Researcher: This site mixes exposed aromatic and proline rings with charged side chains, many of them arginines. A binder has to cover the greasy parts without leaving buried charges unpaired. The target is a calcineurin-like phosphoesterase domain-containing protein from Ignavibacteriota, and the binder is a nanobody, numbered sequentially rather than by an antibody scheme.

Target sequence: MRLAIISDIHSNLEALEKSLEVVAEQKVDKVVCLGDIIGYGANPNECIELVREATPHVLLGNHDEAALDLSKTEYFNPFARVAAEWTNKELTKANAEYVQGLPYTLELDGLLFVHSSPFEPDAWHYVLSVADAQFNFDYFTQATCFIGHSHVPHVFCDDGYTREFAAGKKFIINVGSVGQPRDNDWRLSLGIVDTGRWSYENIRSDYDVEKAAEKIRKAGLPKALADRLLMGR

Starting nanobody: QVQLVESGGGLVQAGGSLRLSCAASGITVSDADSGWYRQAPGKERELVAGISGLRGSTYYADSVKGRFTISRDNAKNTVYLQMNSLKPEDTAVYYCAAEHIDDYGTLYWGQGTQVTVSS

Predicted starting complex, target first:
Amino acid sequence: MRLAIISDIHSNLEALEKSLEVVAEQKVDKVVCLGDIIGYGANPNECIELVREATPHVLLGNHDEAALDLSKTEYFNPFARVAAEWTNKELTKANAEYVQGLPYTLELDGLLFVHSSPFEPDAWHYVLSVADAQFNFDYFTQATCFIGHSHVPHVFCDDGYTREFAAGKKFIINVGSVGQPRDNDWRLSLGIVDTGRWSYENIRSDYDVEKAAEKIRKAGLPKALADRLLMGR
Amino acid sequence: QVQLVESGGGLVQAGGSLRLSCAASGITVSDADSGWYRQAPGKERELVAGISGLRGSTYYADSVKGRFTISRDNAKNTVYLQMNSLKPEDTAVYYCAAEHIDDYGTLYWGQGTQVTVSS
Repeated sequence: MRLAIISDIHSNLEALEKSLEVVAEQKVDKVVCLGDIIGYGANPNECIELVREATPHVLLGNHDEAALDLSKTEYFNPFARVAAEWTNKELTKANAEYVQGLPYTLELDGLLFVHSSPFEPDAWHYVLSVADAQFNFDYFTQATCFIGHSHVPHVFCDDGYTREFAAGKKFIINVGSVGQPRDNDWRLSLGIVDTGRWSYENIRSDYDVEKAAEKIRKAGLPKALADRLLMGR
Repeated sequence: QVQLVESGGGLVQAGGSLRLSCAASGITVSDADSGWYRQAPGKERELVAGISGLRGSTYYADSVKGRFTISRDNAKNTVYLQMNSLKPEDTAVYYCAAEHIDDYGTLYWGQGTQVTVSS
């Protein structure tokens, strides 16, 4: 089975459209979206509609939840909070209802999918270090768990050091962010897994990042959110 | 450990000015997204102003735009809120908050400083 995994689109329509073109070239059997479809960016409704059309396998992220329930923004940094409030006002009723129905976890083809972490998926914990990953390996039984949330792609193995996906080992894999990379590389990030060949590839592709940034400015969202896209931070 | 310590609150007459300071330790304000929030009795905590760690770009809530200015002094590792033309509805506890632009998921808060604007 060959799957494409996208995450953390963050209302970036230009990055999402390009990521789906890349996915189409990969001849995958299924597409999974790990959530954070919205937040930060200027095209929340368009991104929801395009993801819904592309796949039935979609999870809830913390920015998706916060856009529906602004009480969840209490601990957001200033710019994330402004974006969540703006997004709440922009969402159509139909799109808000769709997002409200999204699950926290998905098991598919013997793989686990979650936005943040297998431990307490609804508490939005980060998996950033080998130590974080080691803790989380105790909370799922599947051979691999795919995550997003940090916007930084990485491969963790339960042995603490292997980074190449292989049969007979247990992994947590962060696919990075389609719409807001934070590893100093502005290019969209997505994952391709092939369970028949036991291969995994993190794909980076350029997209019209200047157009995405200009839409943020024209929407009246904080300029800092446009600046971050250009820097990959 | 990260600490944010607010100061500069107090009682002021309407039309007056105050300057709030947020002294940071354990986090560098030039690498953080920082903000001032306020909470009036019986109300939710609201964002008042923000300053970005990347390029220092600013944000202001509509209710304070033109009256309040957020700034930072990187040498003193301090974020300021200059509040001019104060109104009774500005009465609240003011909180400083900061999150390192490369850190994930931890917004640090100060203890708060009371601002009271008398009519």

Modeller: All structures and outcomes here are computed rather than measured, so real binding may differ.

Researcher: The binder's Asp33, in CDR1, rests on target Phe79 and forms a salt bridge with Arg228. What happens to affinity on mutating Asp33 to Asn?

Modeller: Predicted affinity falls sharply, and no reliable bound arrangement emerges. Asn is similar in size but neutral, which suggests that the negative charge matters here. The starting design remains the baseline.

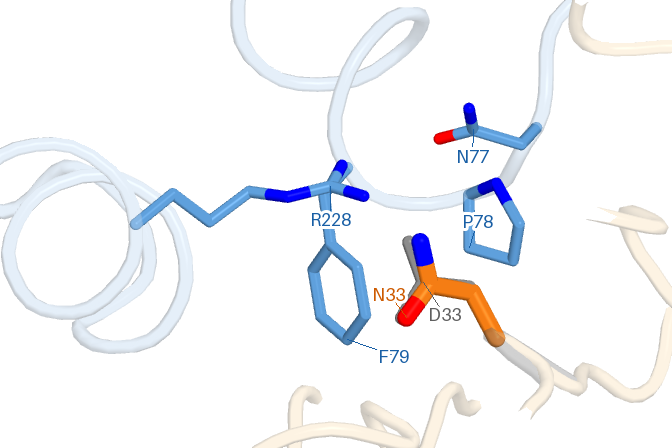
Binder Asp33 to Asn, laid onto the earlier pose, with the old side chain gray, the new one orange, and target residues including Phe79 and Arg228 blue. The close-ups each come from a single predicted structure, whose polar contacts are dashed; the description keeps to bonds found in a majority of the models.

Researcher: Ser57 in CDR2 grazes target Phe79, Lys223, Ala224 and Asp227, while Leu107 in CDR3 lies against target Tyr75 and Asn77. Would binding suffer with Ser57 to Tyr and Leu107 to Tyr?

Modeller: Yes, it is expected to suffer badly. The variant cannot be placed with confidence. Either ring might crowd the interface, but their effects cannot be separated.

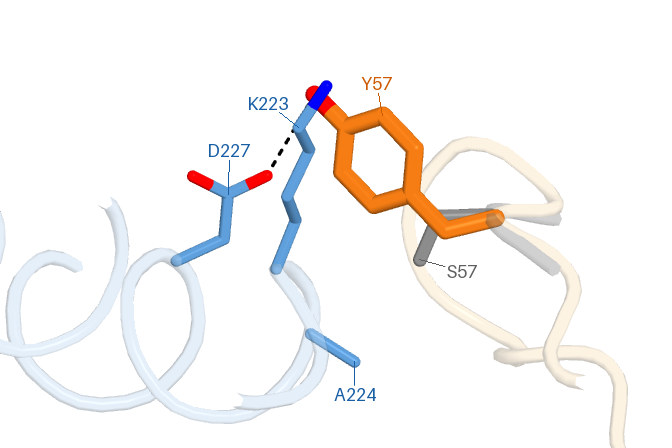
Binder Ser57 to Tyr, with target Lys223, Ala224 and Asp227.

Researcher: Ile51 in CDR2 hardly reaches target Phe79, and Asp102 in CDR3 forms a salt bridge with target Arg233. Is binding lost with Ile51 to Met and Asp102 to Glu?

Modeller: Yes, modelled binding declines. Met51 stays marginal and Glu102 has no stable partner, although binder Trp109 gains contact with target Tyr75. The longer acid probably misplaces its charge, but Met51 may share the blame.

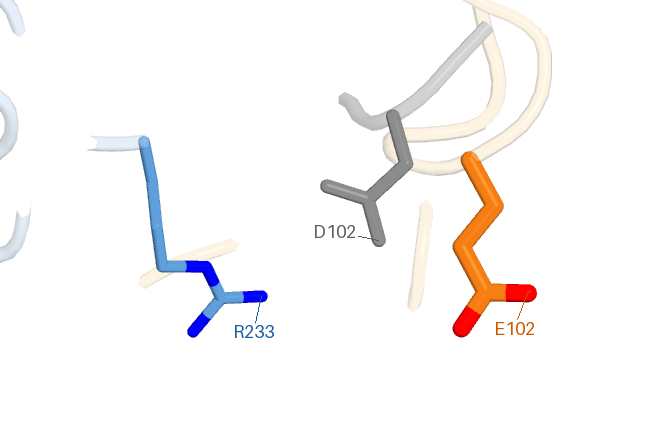
Binder Asp102 to Glu, with target Arg233.

Researcher: Gly35 in CDR1 just brushes target Pro78. Does Gly35 to Ser, together with the salt-bridging Asp102 to Ser, reduce affinity?

Modeller: Yes, it greatly reduces predicted affinity, leaving no dependable complex. Ser102 lacks the charge to pair with target Arg233, and Ser35 adds bulk near the proline. Either could be responsible.

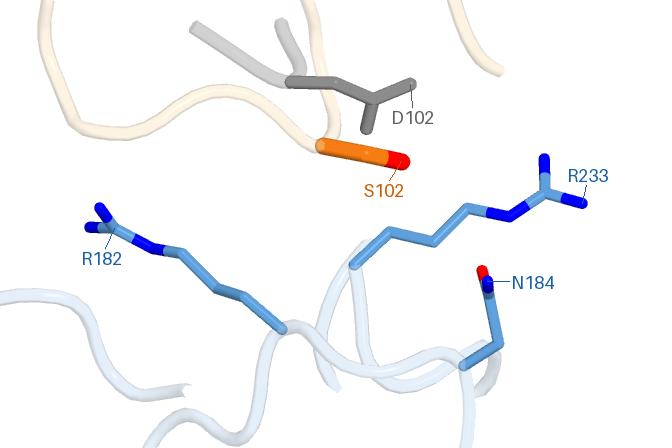
Binder Asp102 to Ser, with target Arg182, Asn184 and Arg233.

Researcher: Ser34 in CDR1 also only skims target Pro78. Is Ser34 to Leu an upgrade over the baseline?

Modeller: No, it is a predicted downgrade. Leu34 makes no better contact, and the binder's framework Tyr37 loses its packing on Pro78. The larger side chain may shift its neighbours without covering more of the target.

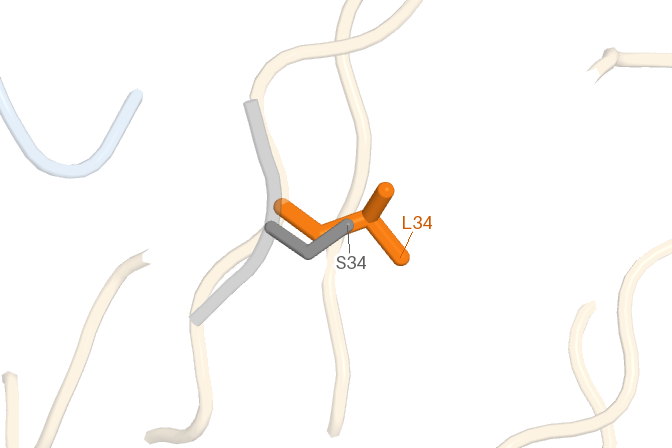
Binder Ser34 to Leu, with no target residue near enough to draw.

Researcher: Ile101 in CDR3 makes only glancing contact with target Arg233. Is Ile101 to Leu likely to hurt the interaction?

Modeller: No, it is predicted to help. Leu101 settles against Arg233 and makes a backbone hydrogen bond to target Arg182, while binder Leu54 gains contact with target Asp227. Moving the side chain's branch away from the backbone may let the loop fit more closely. This variant becomes the baseline.

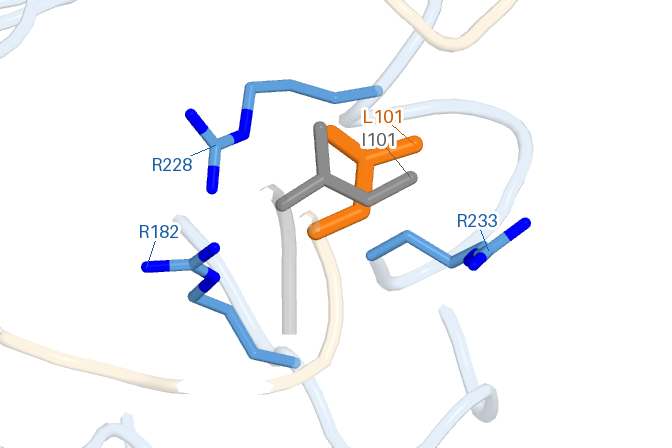
Binder Ile101 to Leu, with target Arg182, Arg228 and Arg233.

Researcher: Further along CDR3, Asp103 has no lasting target contact, and Tyr104 lies on target Tyr126, Val152 and Arg182. What happens to affinity with Asp103 to Leu and Tyr104 to Pro?

Modeller: Computed affinity rises, and both mutations join the baseline. The contacts do not explain it. Leu103 finds no steady partner, and Pro104 keeps only Tyr126. Binder Tyr37, Leu54 and Leu107 also lose their packing on target Pro78, Asp227 and Asn77, respectively. Proline might stiffen the loop, but neither mutation can be credited alone.

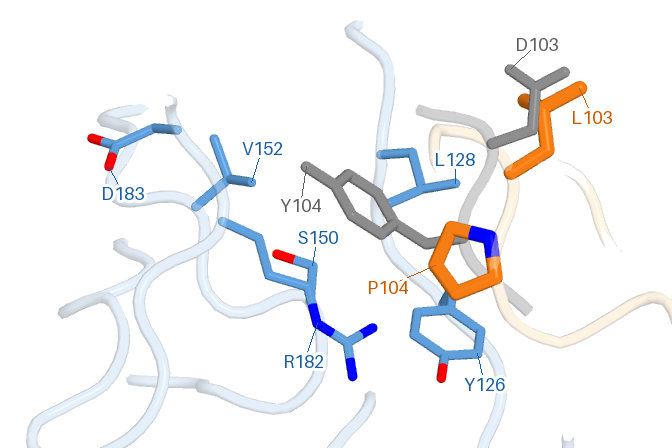
Binder Tyr104 to Pro and Asp103 to Leu, with target residues including Tyr126, Val152 and Arg182.

Researcher: Ser52 in CDR2 sits against target Phe79, and Gly105 in CDR3 lightly touches target Tyr126. Would binding suffer with Ser52 to Tyr and Gly105 to Val?

Modeller: Yes, predicted binding suffers severely, with no trustworthy pose. Tyrosine may be too large beside Phe79, or valine may forbid a backbone shape that glycine allows.

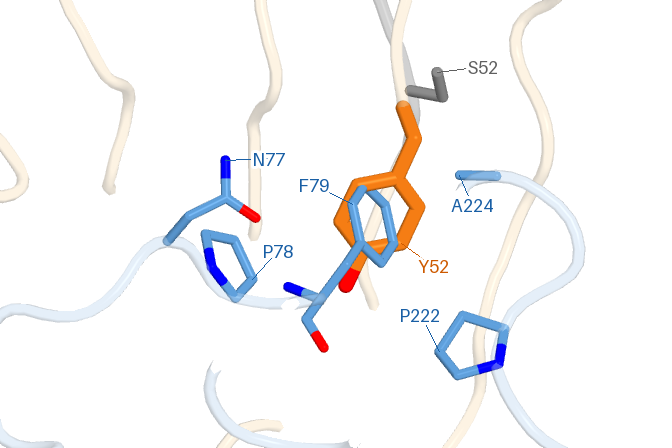
Binder Ser52 to Tyr, laid onto the earlier pose, with target residues including Phe79, Pro222 and Ala224.

Researcher: Gly50 in CDR2 is just within reach of target Phe79. Is binding lost with Gly50 to Arg?

Modeller: Yes, expected binding declines steeply, and the binder's placement becomes uncertain. A long, charged side chain probably finds neither room nor a countercharge beside target Pro78 and Phe79.

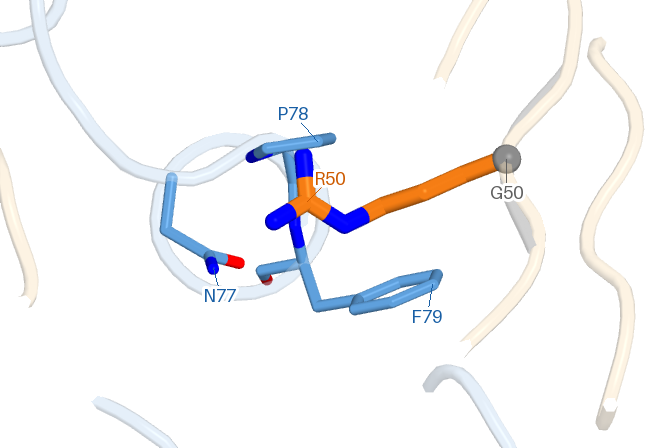
Binder Gly50 to Arg, laid onto the earlier pose, with target Asn77, Pro78 and Phe79.

Researcher: In CDR2, Ser52 meets target Phe79, and Arg55 now leans on target Asp227 and Met231. Does Ser52 to Met with Arg55 to Ile reduce affinity?

Modeller: Yes, modelled affinity drops. Both keep their partners, with Met52 adding target Ala224 and Ile55 adding target Arg228, and some packing appears elsewhere. However, binder Leu54 leaves Arg228, binder Asp33 loses the hydrogen bond it makes to target Asn77 in the baseline, and binder Asp102 loses its salt bridge. The added packing apparently fails to repay those losses.

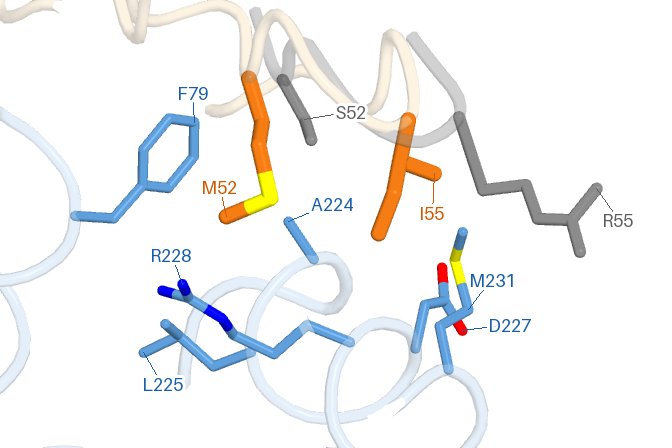
Binder Arg55 to Ile and Ser52 to Met, with target residues including Phe79, Ala224, Asp227 and Arg228.

Researcher: Binder Gly35 grazes target Pro78, and binder Ser52 rests on the adjacent Phe79. Is Gly35 to Thr with Ser52 to Lys an upgrade?

Modeller: No, it is a large predicted downgrade, without a convincing bound structure. Both mutations add bulk near those target rings, and lysine may also bury an unpaired charge.

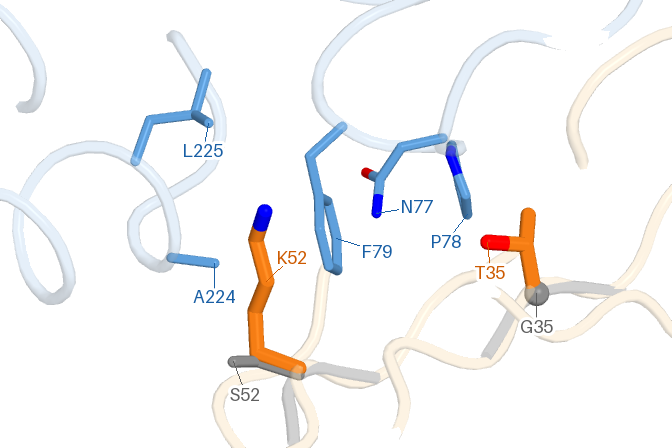
Binder Ser52 to Lys and Gly35 to Thr, laid onto the earlier pose, with target residues including Pro78, Phe79 and Ala224.

Researcher: In the current baseline, binder Ser57 hydrogen-bonds to the backbone of target Ala224. Is Ser57 to Ile likely to hurt?

Modeller: Yes, it is expected to weaken binding. Ile57 lies against target Lys223, Ala224 and Asp227, and binder Tyr37 regains contact with target Pro78 and a hydrogen bond to the backbone of target Phe76. But isoleucine has no hydroxyl, and serine's hydrogen bond may be worth more than these gains.

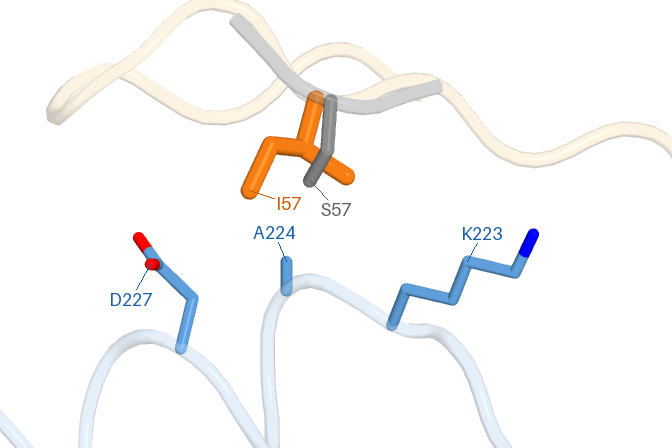
Binder Ser57 to Ile, with target Lys223, Ala224 and Asp227.

Researcher: Binder Gly35 still has only faint contact with target Pro78. What happens to affinity with Gly35 to Phe alone?

Modeller: Predicted affinity falls a long way. Phe35 presses on target Asn77, Pro78 and Phe79, and binder Tyr37 regains Pro78. Meanwhile, binder Arg45 loses its backbone hydrogen bond to target Arg81, and binder Leu107 comes off target Tyr75. The ring probably acts as a wedge between the surfaces.

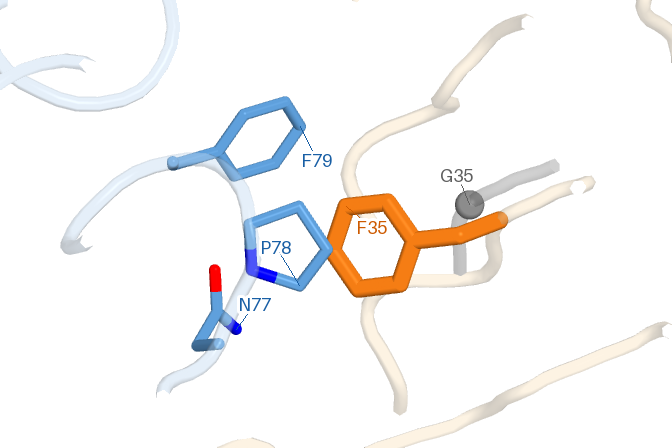
Binder Gly35 to Phe, with target Asn77, Pro78 and Phe79.

Researcher: Does binder Ser57 to Arg, replacing the side chain that bonds to the backbone of target Ala224, reduce affinity?

Modeller: Yes, computed affinity is much lower. Arg57 forms a salt bridge with target Asp227 and lies along Lys223 and Ala224, while binder Tyr37 and Arg45 gain contacts. Yet serine's hydrogen bond is gone, binder Asp33 loses its bond to target Asn77, and binder Tyr59 leaves target Pro222. As with isoleucine, a larger side chain seems a poor trade for a small, well-placed hydroxyl.

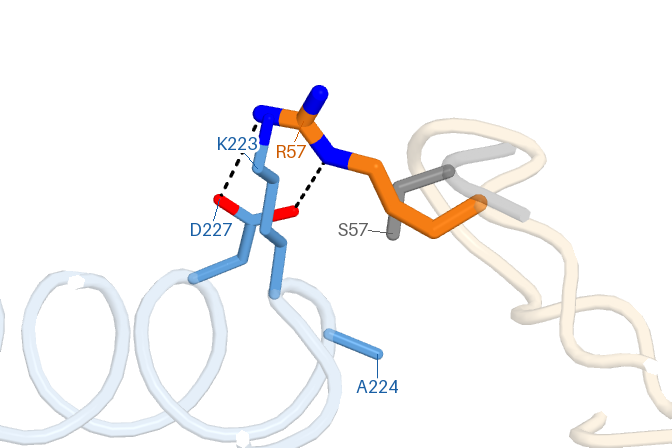
Binder Ser57 to Arg, with target Lys223, Ala224 and Asp227.

Researcher: Tyr59 in CDR2 covers target Phe79, Val82 and Pro222. Is binding lost with Tyr59 to Trp?

Modeller: No, predicted binding improves, and the mutation is kept. Trp59 has the same partners, so the contacts alone do not show why. Its broader ring may cover this hydrophobic patch more fully.

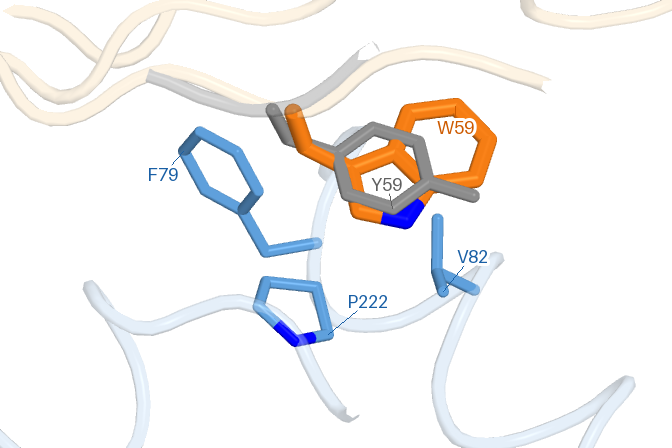
Binder Tyr59 to Trp, with target Phe79, Val82 and Pro222.

Researcher: Which design is best overall?

Modeller: The one combining Tyr59 to Trp, Ile101 to Leu, Asp103 to Leu and Tyr104 to Pro. It is predicted to bind far better than the start, with a confidently modelled interface.

Final sequence: QVQLVESGGGLVQAGGSLRLSCAASGITVSDADSGWYRQAPGKERELVAGISGLRGSTWYADSVKGRFTISRDNAKNTVYLQMNSLKPEDTAVYYCAAEHLDLPGTLYWGQGTQVTVSS

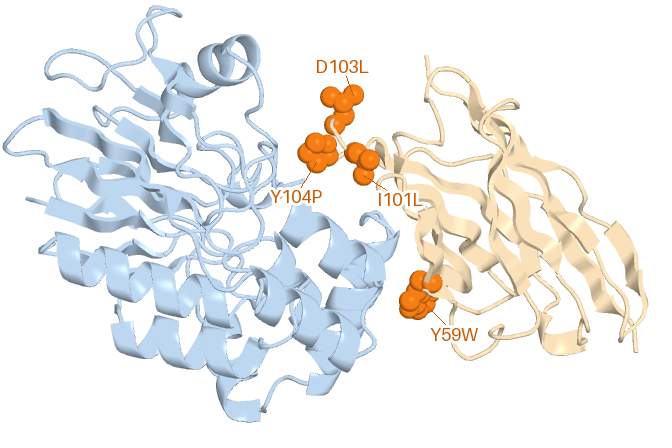
The final complex, with the target pale blue, the binder pale orange, and side chains that differ from the start as orange spheres.

Researcher: What does this target want from a binder?

Modeller: The predictions favor a close fit around target Pro78 and Phe79, supplied by binder Leu47, Asp33, Ser52 and a broad aromatic at position 59. Binder Leu54 covers target Asp227, Arg228, Met231 and Arg233, while binder Leu107 meets target Tyr75.

They also favor well-placed polar groups: binder Asp33 and Glu99 bonding to target Asn77, binder Asp102 pairing with target Arg233, binder Ser57 reaching the backbone of target Ala224, and binder Arg45 keeping its backbone bond to target Arg81. In CDR3, they prefer Leu101, although its new contacts do not persist in the final model, and Leu103 with Pro104 as a pair.

They disfavor neutralizing binder Asp33 or enlarging binder positions 34, 35, 50 and 57. Changes to binder Ser52 and Asp102 also fare poorly, though these appear only alongside other mutations. Extra contacts tend not to pay when they displace existing hydrogen bonds and salt bridges.